The target was a glutaredoxin from Pseudomonadota, a member of a family of small thiol-disulfide redox proteins.

Target sequence: MSNAAANDSNPSAVLYRMVMDEHVCPYGLKSKDLLEREGFAVDDNWLTTREETDAFKAKHGVETTPQTFIGGDRVGGYTDLREHFGKSVQSEDETTYQ

Starting design, an 80-residue minibinder: GPAYFFAGFDLEEDFELMRRYLRRLVRQGFLSEEAALRNLRDFARRALSYRSTREVREAFERGRRRIGYPETFDELLAEQ

Predicted complex (target, then binder):
């Protein structure tokens, strides 16, 4: 298990997000923060180039990052993750940062 | 896209996350100080596309004062 934190209530999530000189994705940070607040151990995977980011998007058939996976199932971006935890979402103004 | 910073969240919290995380990346050697400031400035400018200057400044300054971050909002934007 790549996540170091282990206890009875410490589930894990896999997160992919952009971390580049020109762009550290704010929604990636928000997803990471939300997962941590919900008690998850986060396997934090940085996409450090546009090439890596594009390849990730193509591999998973997604248009945006960040993306969170729990139990091997894709939960989605930050808005999807909020919905997953029963939090409020803003339909008119919701976007996933590219 | 112009809307991606305004998914209904507390702008003060977003500034806090950005400041804390960018500082960590600089300390770890993954970003230069200049790249970190550019990232924070770009975030602030995008927020100004959707919120009044007063609202964005107030959100930035409340967090800044709480944690003692030295760069004021106006100083951040003037460095362009």
């Amino acid at each position: 298990m790549s996540n170091a934190a282990a206890n009875d209530s410490n589930p894990s999530a896999v997160l992919y997000r952009m971390v580049m000189d020109e762009h550290v994705c704010p929604y990636g940070l928000k997803s990471k923060d939300l997962l941590e607040r919900e008690g998850f151990a986060v396997d934090d995977n940085w996409l450090t180039t546009r090439e890596e980011t594009d390849a990730f998007k193509a591999k998973h058939g997604v248009e945006t990052t960040p993306q969170t996976f729990i139990g091997g199932d894709r939960v989605g971006g930050y808005t999807d993750l909020r919905e997953h935890f029963g939090k409020s979402v803003q339909s008119e103004d919701e976007t996933t940062y590219q | 896209g112009p809307a991606y910073f305004f998914a209904g969240f507390d702008l003060e919290e977003d500034f806090e996350l950005m400041r804390r995380y960018l500082r960590r990346l600089v300390r770890q050697g993954f970003l230069s100080e200049e790249a970190a400031l550019r990232n924070l400035r770009d975030f602030a400018r995008r927020a100004l596309s959707y919120r009044s200057t007063r609202e964005v400044r107030e959100a930035f300054e409340r967090g800044r004062r709480r944690i003692g971050y030295p760069e004021t909002f106006d100083e951040l934007l003037a460095e362009q």

The site on the target included a loop from Met20 to Val24, a helical stretch from Pro26 to Arg37, strand residues Arg17, Val19 and Trp46, and later residues such as Tyr78 and Val89. All structures and binding outcomes here were computed, and none was tested by experiment.

The starting binder laid its first helix across the site, with Leu25 against target Val19, Val24 and Trp46. From its second helix, Asn39 hydrogen-bonded to the backbone of target Asp21 and Val24. Every swap below was made in the binder, on the best design so far.

The first variant changed Asp14 to Glu, Met18 to Glu and Gln28 to Asn, and predicted affinity fell sharply. In the first helix, Asp14 had formed a salt bridge with target Lys30, Met18 had rested on target Pro26, and Gln28 had grazed target Trp46. No reliable complex emerged. A charge beside the nonpolar proline may have been costly, though that swap was not isolated.

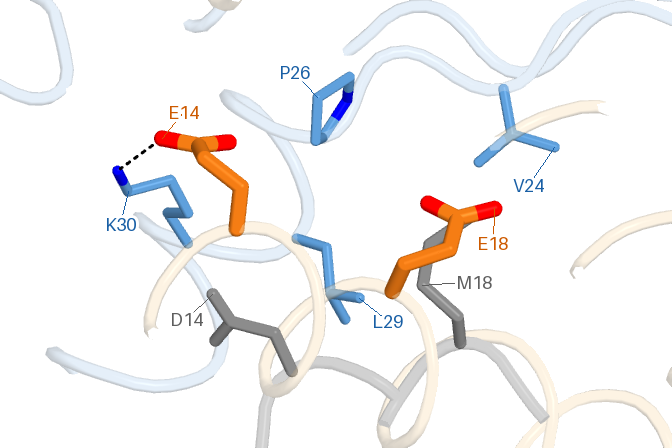
Met18 to Glu and Asp14 to Glu near target Pro26 and Lys30, with old side chains gray, new ones orange and target residues blue. These views use one predicted model apiece and draw its polar contacts as dashes; the text counts only contacts that most of the models share.

Swapping Phe6 to His, Asp14 to Glu, Tyr21 to Val and Arg46 to Ala scored far below the start, leaving the binding mode uncertain. Tyr21 had hydrogen-bonded to target Arg17 and lain against target Leu29 and Lys32, while Arg46 had bonded to target Tyr97. Valine and alanine side chains cannot make such bonds. Glu14, shared with the previous variant, was also a suspect.

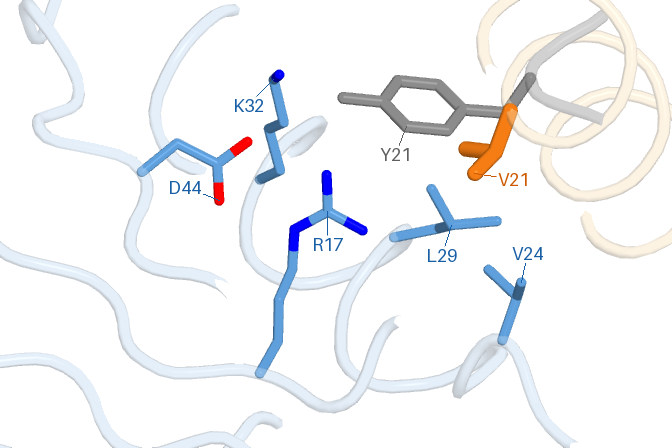
Tyr21 to Val, overlaid on the earlier pose, near target Arg17, Leu29 and Lys32.

Ala7 to Pro left predicted binding essentially unchanged and was not kept. This loop residue had brushed target Tyr27, Gln90 and Asp93, and proline made similarly faint contact with target Tyr27 and Lys30.

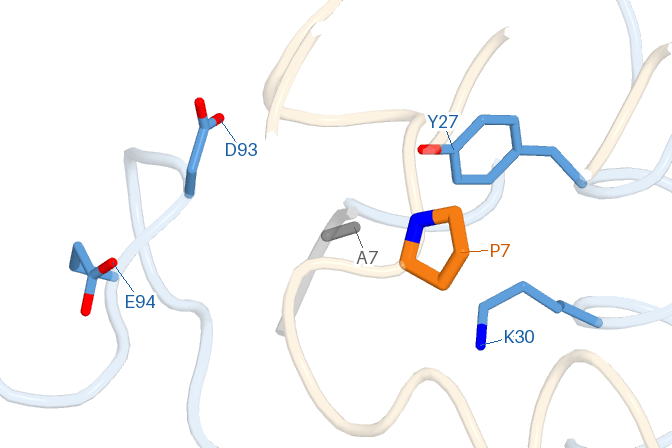
Ala7 to Pro near target Tyr27, Lys30 and Asp93.

With Gly1 to Ser and Phe30 to His, predicted affinity rose, and both were carried forward. Neither residue at position 1 held a steady contact, and His30, in a loop, leaned on target Trp46 as phenylalanine had. Binder Arg20 gained a salt bridge with target Asp33, but the swapped residues' own contacts did not explain the gain.

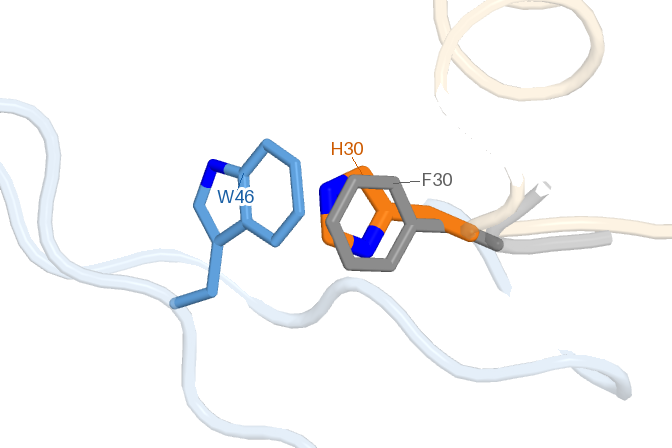
Phe30 to His beside target Trp46.

Tyr4 to Trp, Leu17 to Phe and Phe43 to Glu greatly reduced predicted binding, and the binder could not be placed dependably. Tyr4 had contacted target Tyr27, Leu17 had nestled among target Leu29, Lys30 and Asp33, and Phe43 had covered target Pro26. Crowding at position 17 or a charge beside the proline could have been responsible.

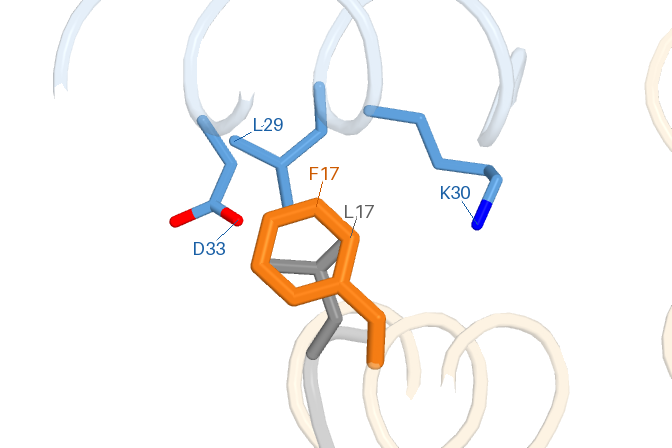
Leu17 to Phe near target Leu29, Lys30 and Asp33.

Tyr21 to Glu scored above the best design so far and was kept. Tyrosine had by then been touching target Leu29 and Lys32 and hydrogen-bonding to target Glu36. Glutamate retained the leucine contact and formed a salt bridge with target Arg17. The binder shifted, losing its Arg20 bridge and the contact of Leu17 with target Lys30, so the new charge pair probably outweighed those losses.

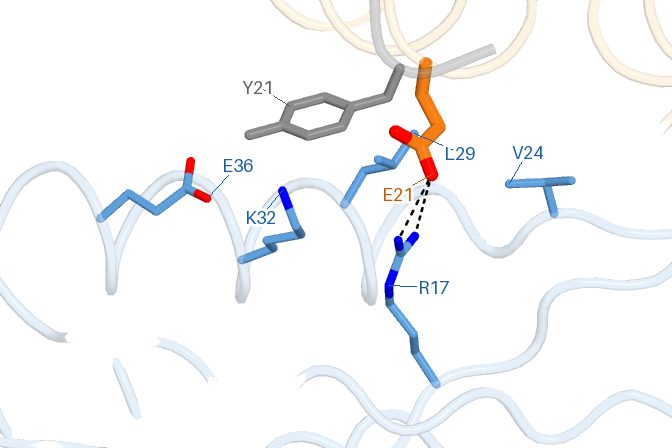
Tyr21 to Glu near target Arg17, Leu29, Lys32 and Glu36.

Predicted affinity fell steeply with Phe9 to Asn, Glu13 to Leu, Glu21 to Arg and Leu25 to Met, and no credible complex was found. Phe9 had sat against target Tyr27, Lys30 and Tyr78, and Leu25 on its hydrophobic patch. Glu13 and Glu21 had paired with target Arg37 and Arg17, respectively. Removing an aromatic ring and both acids, one replaced by a positive charge, plausibly weakened several places at once.

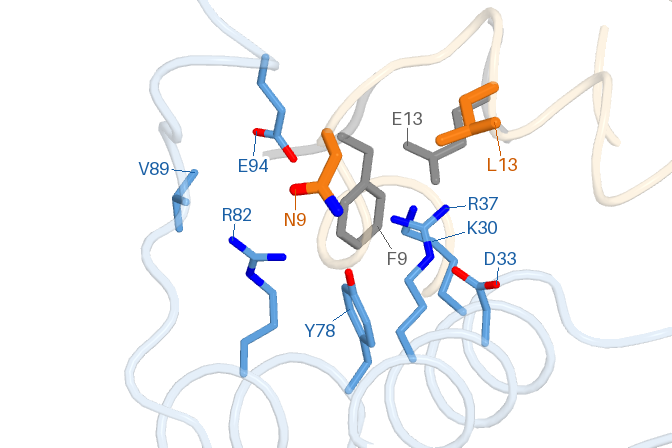
Phe9 to Asn and Glu13 to Leu, overlaid on the earlier pose, near target Lys30, Asp33, Arg37 and Tyr78.

Glu21 to Ile alone scored far below the best design so far, with no trustworthy binding mode. Isoleucine cannot pair with target Arg17. Since tyrosine had also supported a complex, the position seemed to favor a polar group with enough reach, beyond simple hydrophobic contact with target Leu29.

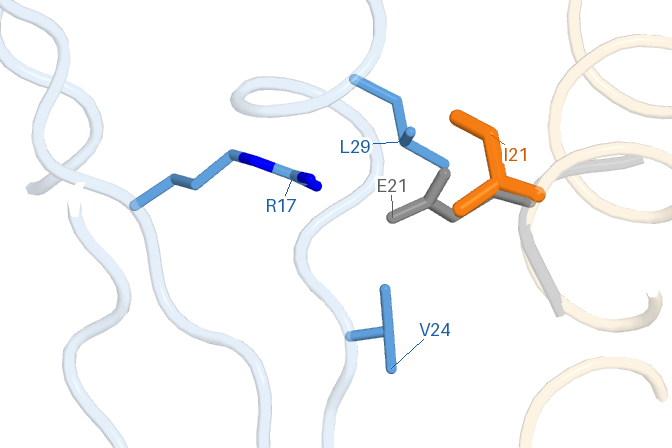
Glu21 to Ile, overlaid on the earlier pose, near target Arg17, Val24 and Leu29.

The next variant combined Phe5 to Tyr, Glu21 to His, Leu25 to Phe and His30 to Glu, and predicted binding was much reduced. All four kept their packing partners, but His21 lacked the salt bridge to target Arg17, and Tyr5 lost a backbone hydrogen bond to target Tyr27. The binder moved, drawing Phe9 off target Tyr27 and Lys30. Regaining the binder's Arg20 bridge apparently did not compensate.

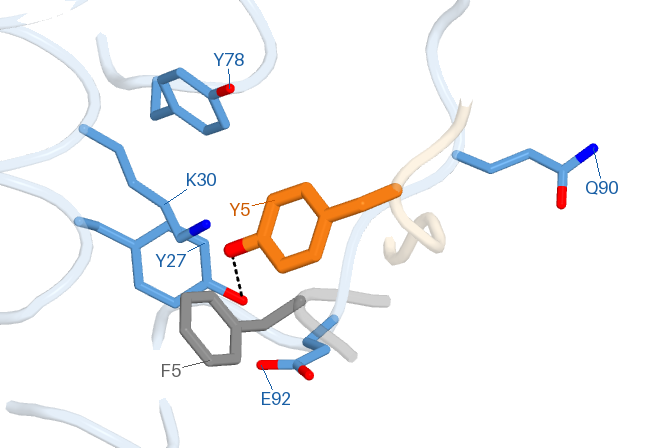
Phe5 to Tyr, with the old binder overlaid on the new pose, near target Tyr27, Lys30 and Tyr78.

After Tyr4 to Gln, Ala7 to Phe, Glu21 to Thr and Arg24 to Gln, predicted affinity fell. The two loop positions made little or no contact before or after. Gln24 removed a positive charge near target Arg17 and Lys32, which might have been expected to help. However, Thr21 kept only the contact with target Leu29, making the lost salt bridge the likeliest cause.

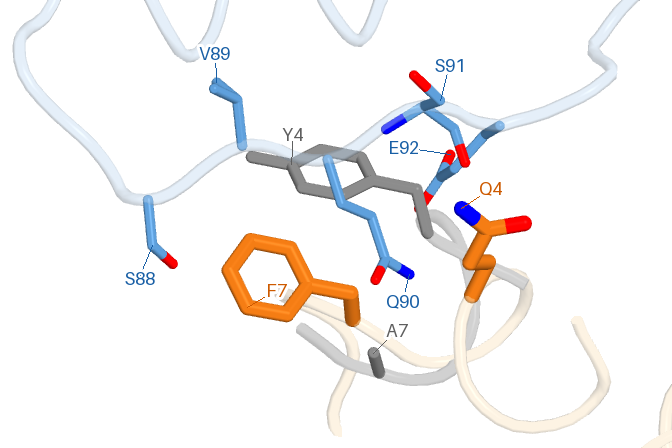
Tyr4 to Gln and Ala7 to Phe, with the old binder overlaid on the new pose, near target Val89, Gln90 and Ser91.

Asp14 to Gly, Glu21 to Ala and Ala35 to Leu scored far below the best design so far and gave no well-defined complex. The acids that paired with target Lys30 and Arg17 were both gone. Glycine may also have loosened the first helix, and leucine may have crowded target Asp21, where Ala35 had fitted.

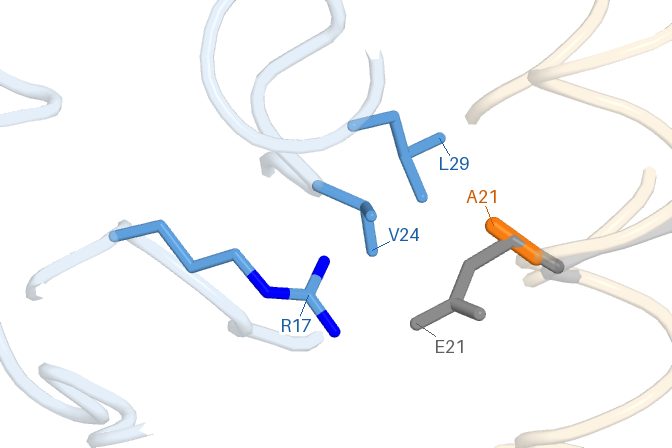
Glu21 to Ala, overlaid on the earlier pose, near target Arg17, Val24 and Leu29.

Glu13 to Tyr, Arg46 to Glu and Glu79 to Leu improved predicted binding, and all three were retained. Glu13 had bridged to target Arg37 but sat near the like-charged target Asp33. In a shifted pose, Tyr13 hydrogen-bonded to that aspartate and lay against it and target Tyr97, while binder Phe5 reached target Tyr78. Positions 46 and 79 had no lasting contacts on either side of the swap, so trading repulsion for a hydrogen bond was a plausible but unisolated explanation.

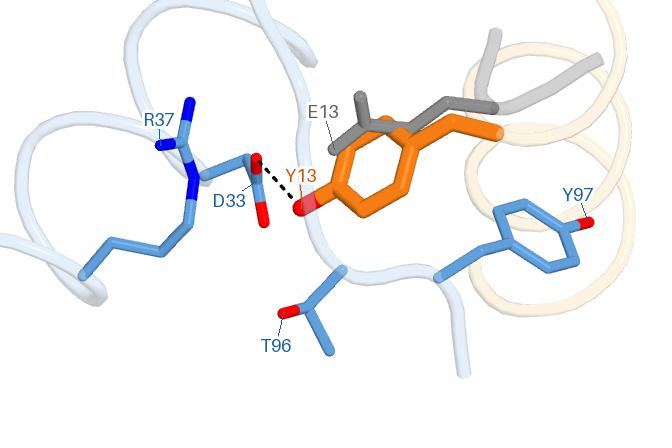
Glu13 to Tyr near target Asp33, Arg37 and Tyr97.

Changing Gly8 to Ala, Asp14 to Tyr and Glu16 to Leu reduced predicted binding. Position 8 only skimmed the target in either form, and position 16 stayed unengaged. Tyr14 still touched target Lys30 but could not form the salt bridge. That loss probably mattered more than the contact binder Phe5 gained with the same lysine as the pose moved.

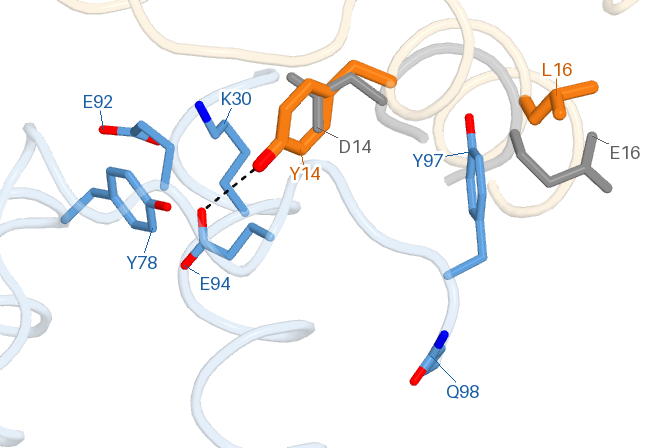
Asp14 to Tyr and Glu16 to Leu, shown with target Lys30, Tyr78 and Tyr97.

With Tyr13 to Val, Leu25 to Val, His30 to Glu and Asn39 to Ile, predicted affinity fell a long way, and the binder's placement was unresolved. The new side chains could not reproduce the hydrogen bonds from Tyr13 to target Asp33 or from Asn39 to the target's loop backbone. The shorter Val25 may also have left the patch around target Trp46, where His30 had rested too, poorly covered.

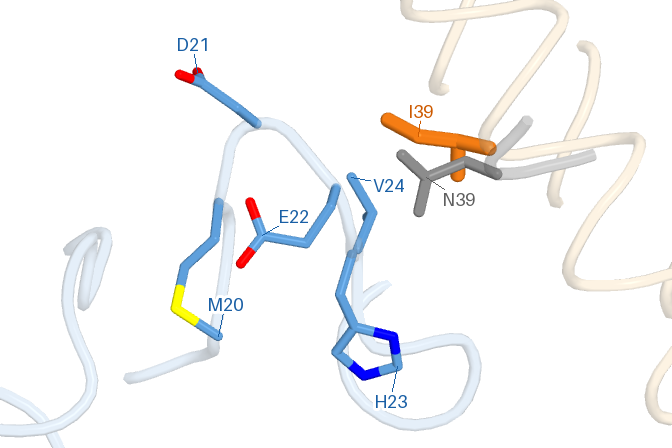
Asn39 to Ile beside the target loop from Met20 to Val24.

Phe6 to Pro, Ala7 to Pro, Met18 to Tyr and Arg19 to Met scored above the best design so far, and all were carried forward. Tyr18 kept methionine's contacts with target Pro26 and Leu29, and added packing and a hydrogen bond to the backbone at target Val24. Pro7 met target Val89, while positions 6 and 19 remained marginal or unengaged. Binder Gly8 gained a backbone hydrogen bond to target Lys30 and binder Leu31 reached target Val24, although Phe5 left target Tyr27 and Tyr78. Tyr18 was a likely contributor, but it was never tried alone, and Pro7 alone had made no clear difference earlier.

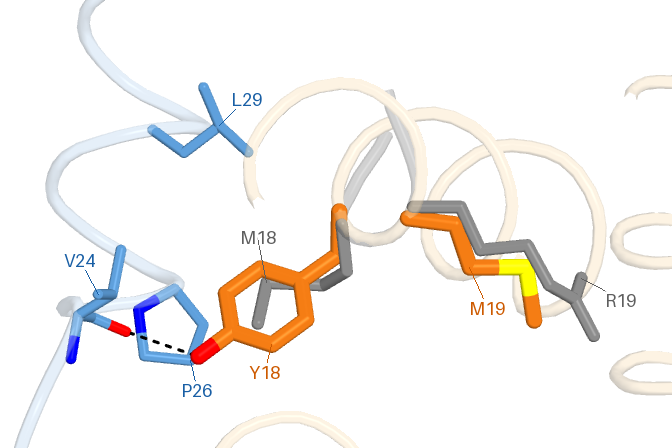
Met18 to Tyr and Arg19 to Met, shown with target Val24, Pro26 and Leu29.

Glu46 to Asp scored level with the best design so far and was not kept. Glutamate, in the second helix, had only grazed target Tyr27, and aspartate made no steady contact. The pose shifted, but there seemed little to lose here.

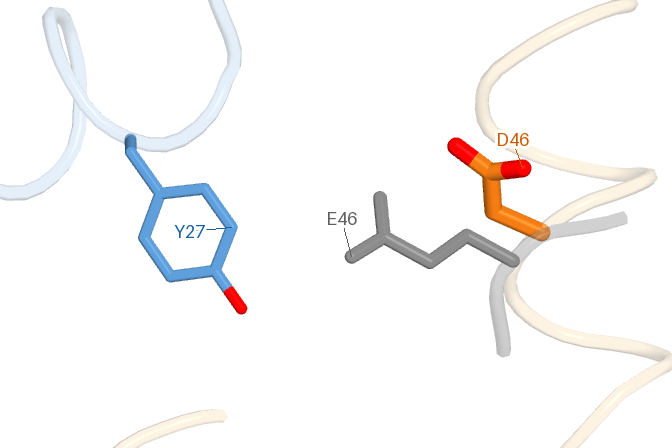
Glu46 to Asp near target Tyr27.

The best design overall carried Ser1, Pro6, Pro7, Tyr13, Tyr18, Met19, Glu21, His30, Glu46 and Leu79. It scored far above the start, with a confidently predicted interface.

Final sequence: SPAYFPPGFDLEYDFELYMRELRRLVRQGHLSEEAALRNLRDFAREALSYRSTREVREAFERGRRRIGYPETFDELLALQ

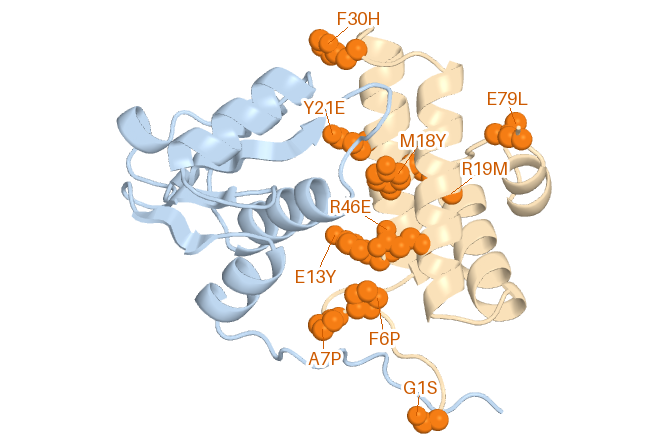
The final complex, with the target pale blue, the binder pale orange and side chains that differ from the start as orange spheres.

The predictions favored a binder whose first helix matched the target's charges: Glu21 facing target Arg17, Asp14 facing target Lys30, and a neutral hydrogen-bond donor, Tyr13, facing target Asp33. Of these, only position 21 was tested by single swaps. The favored design also covered target Val24, Pro26, Leu29 and Trp46 with nonpolar or aromatic side chains from binder Leu17, Tyr18, Leu22, Leu25, His30 and Phe43. It kept an aromatic Phe9 against target Tyr27 and Tyr78, and a polar Asn39 bonded to the target's loop backbone. The predictions argued against replacing the acid at binder position 21 and, less certainly because those swaps came in groups, against altering Asp14, Leu25 or Asn39 or placing an acid beside target Pro26.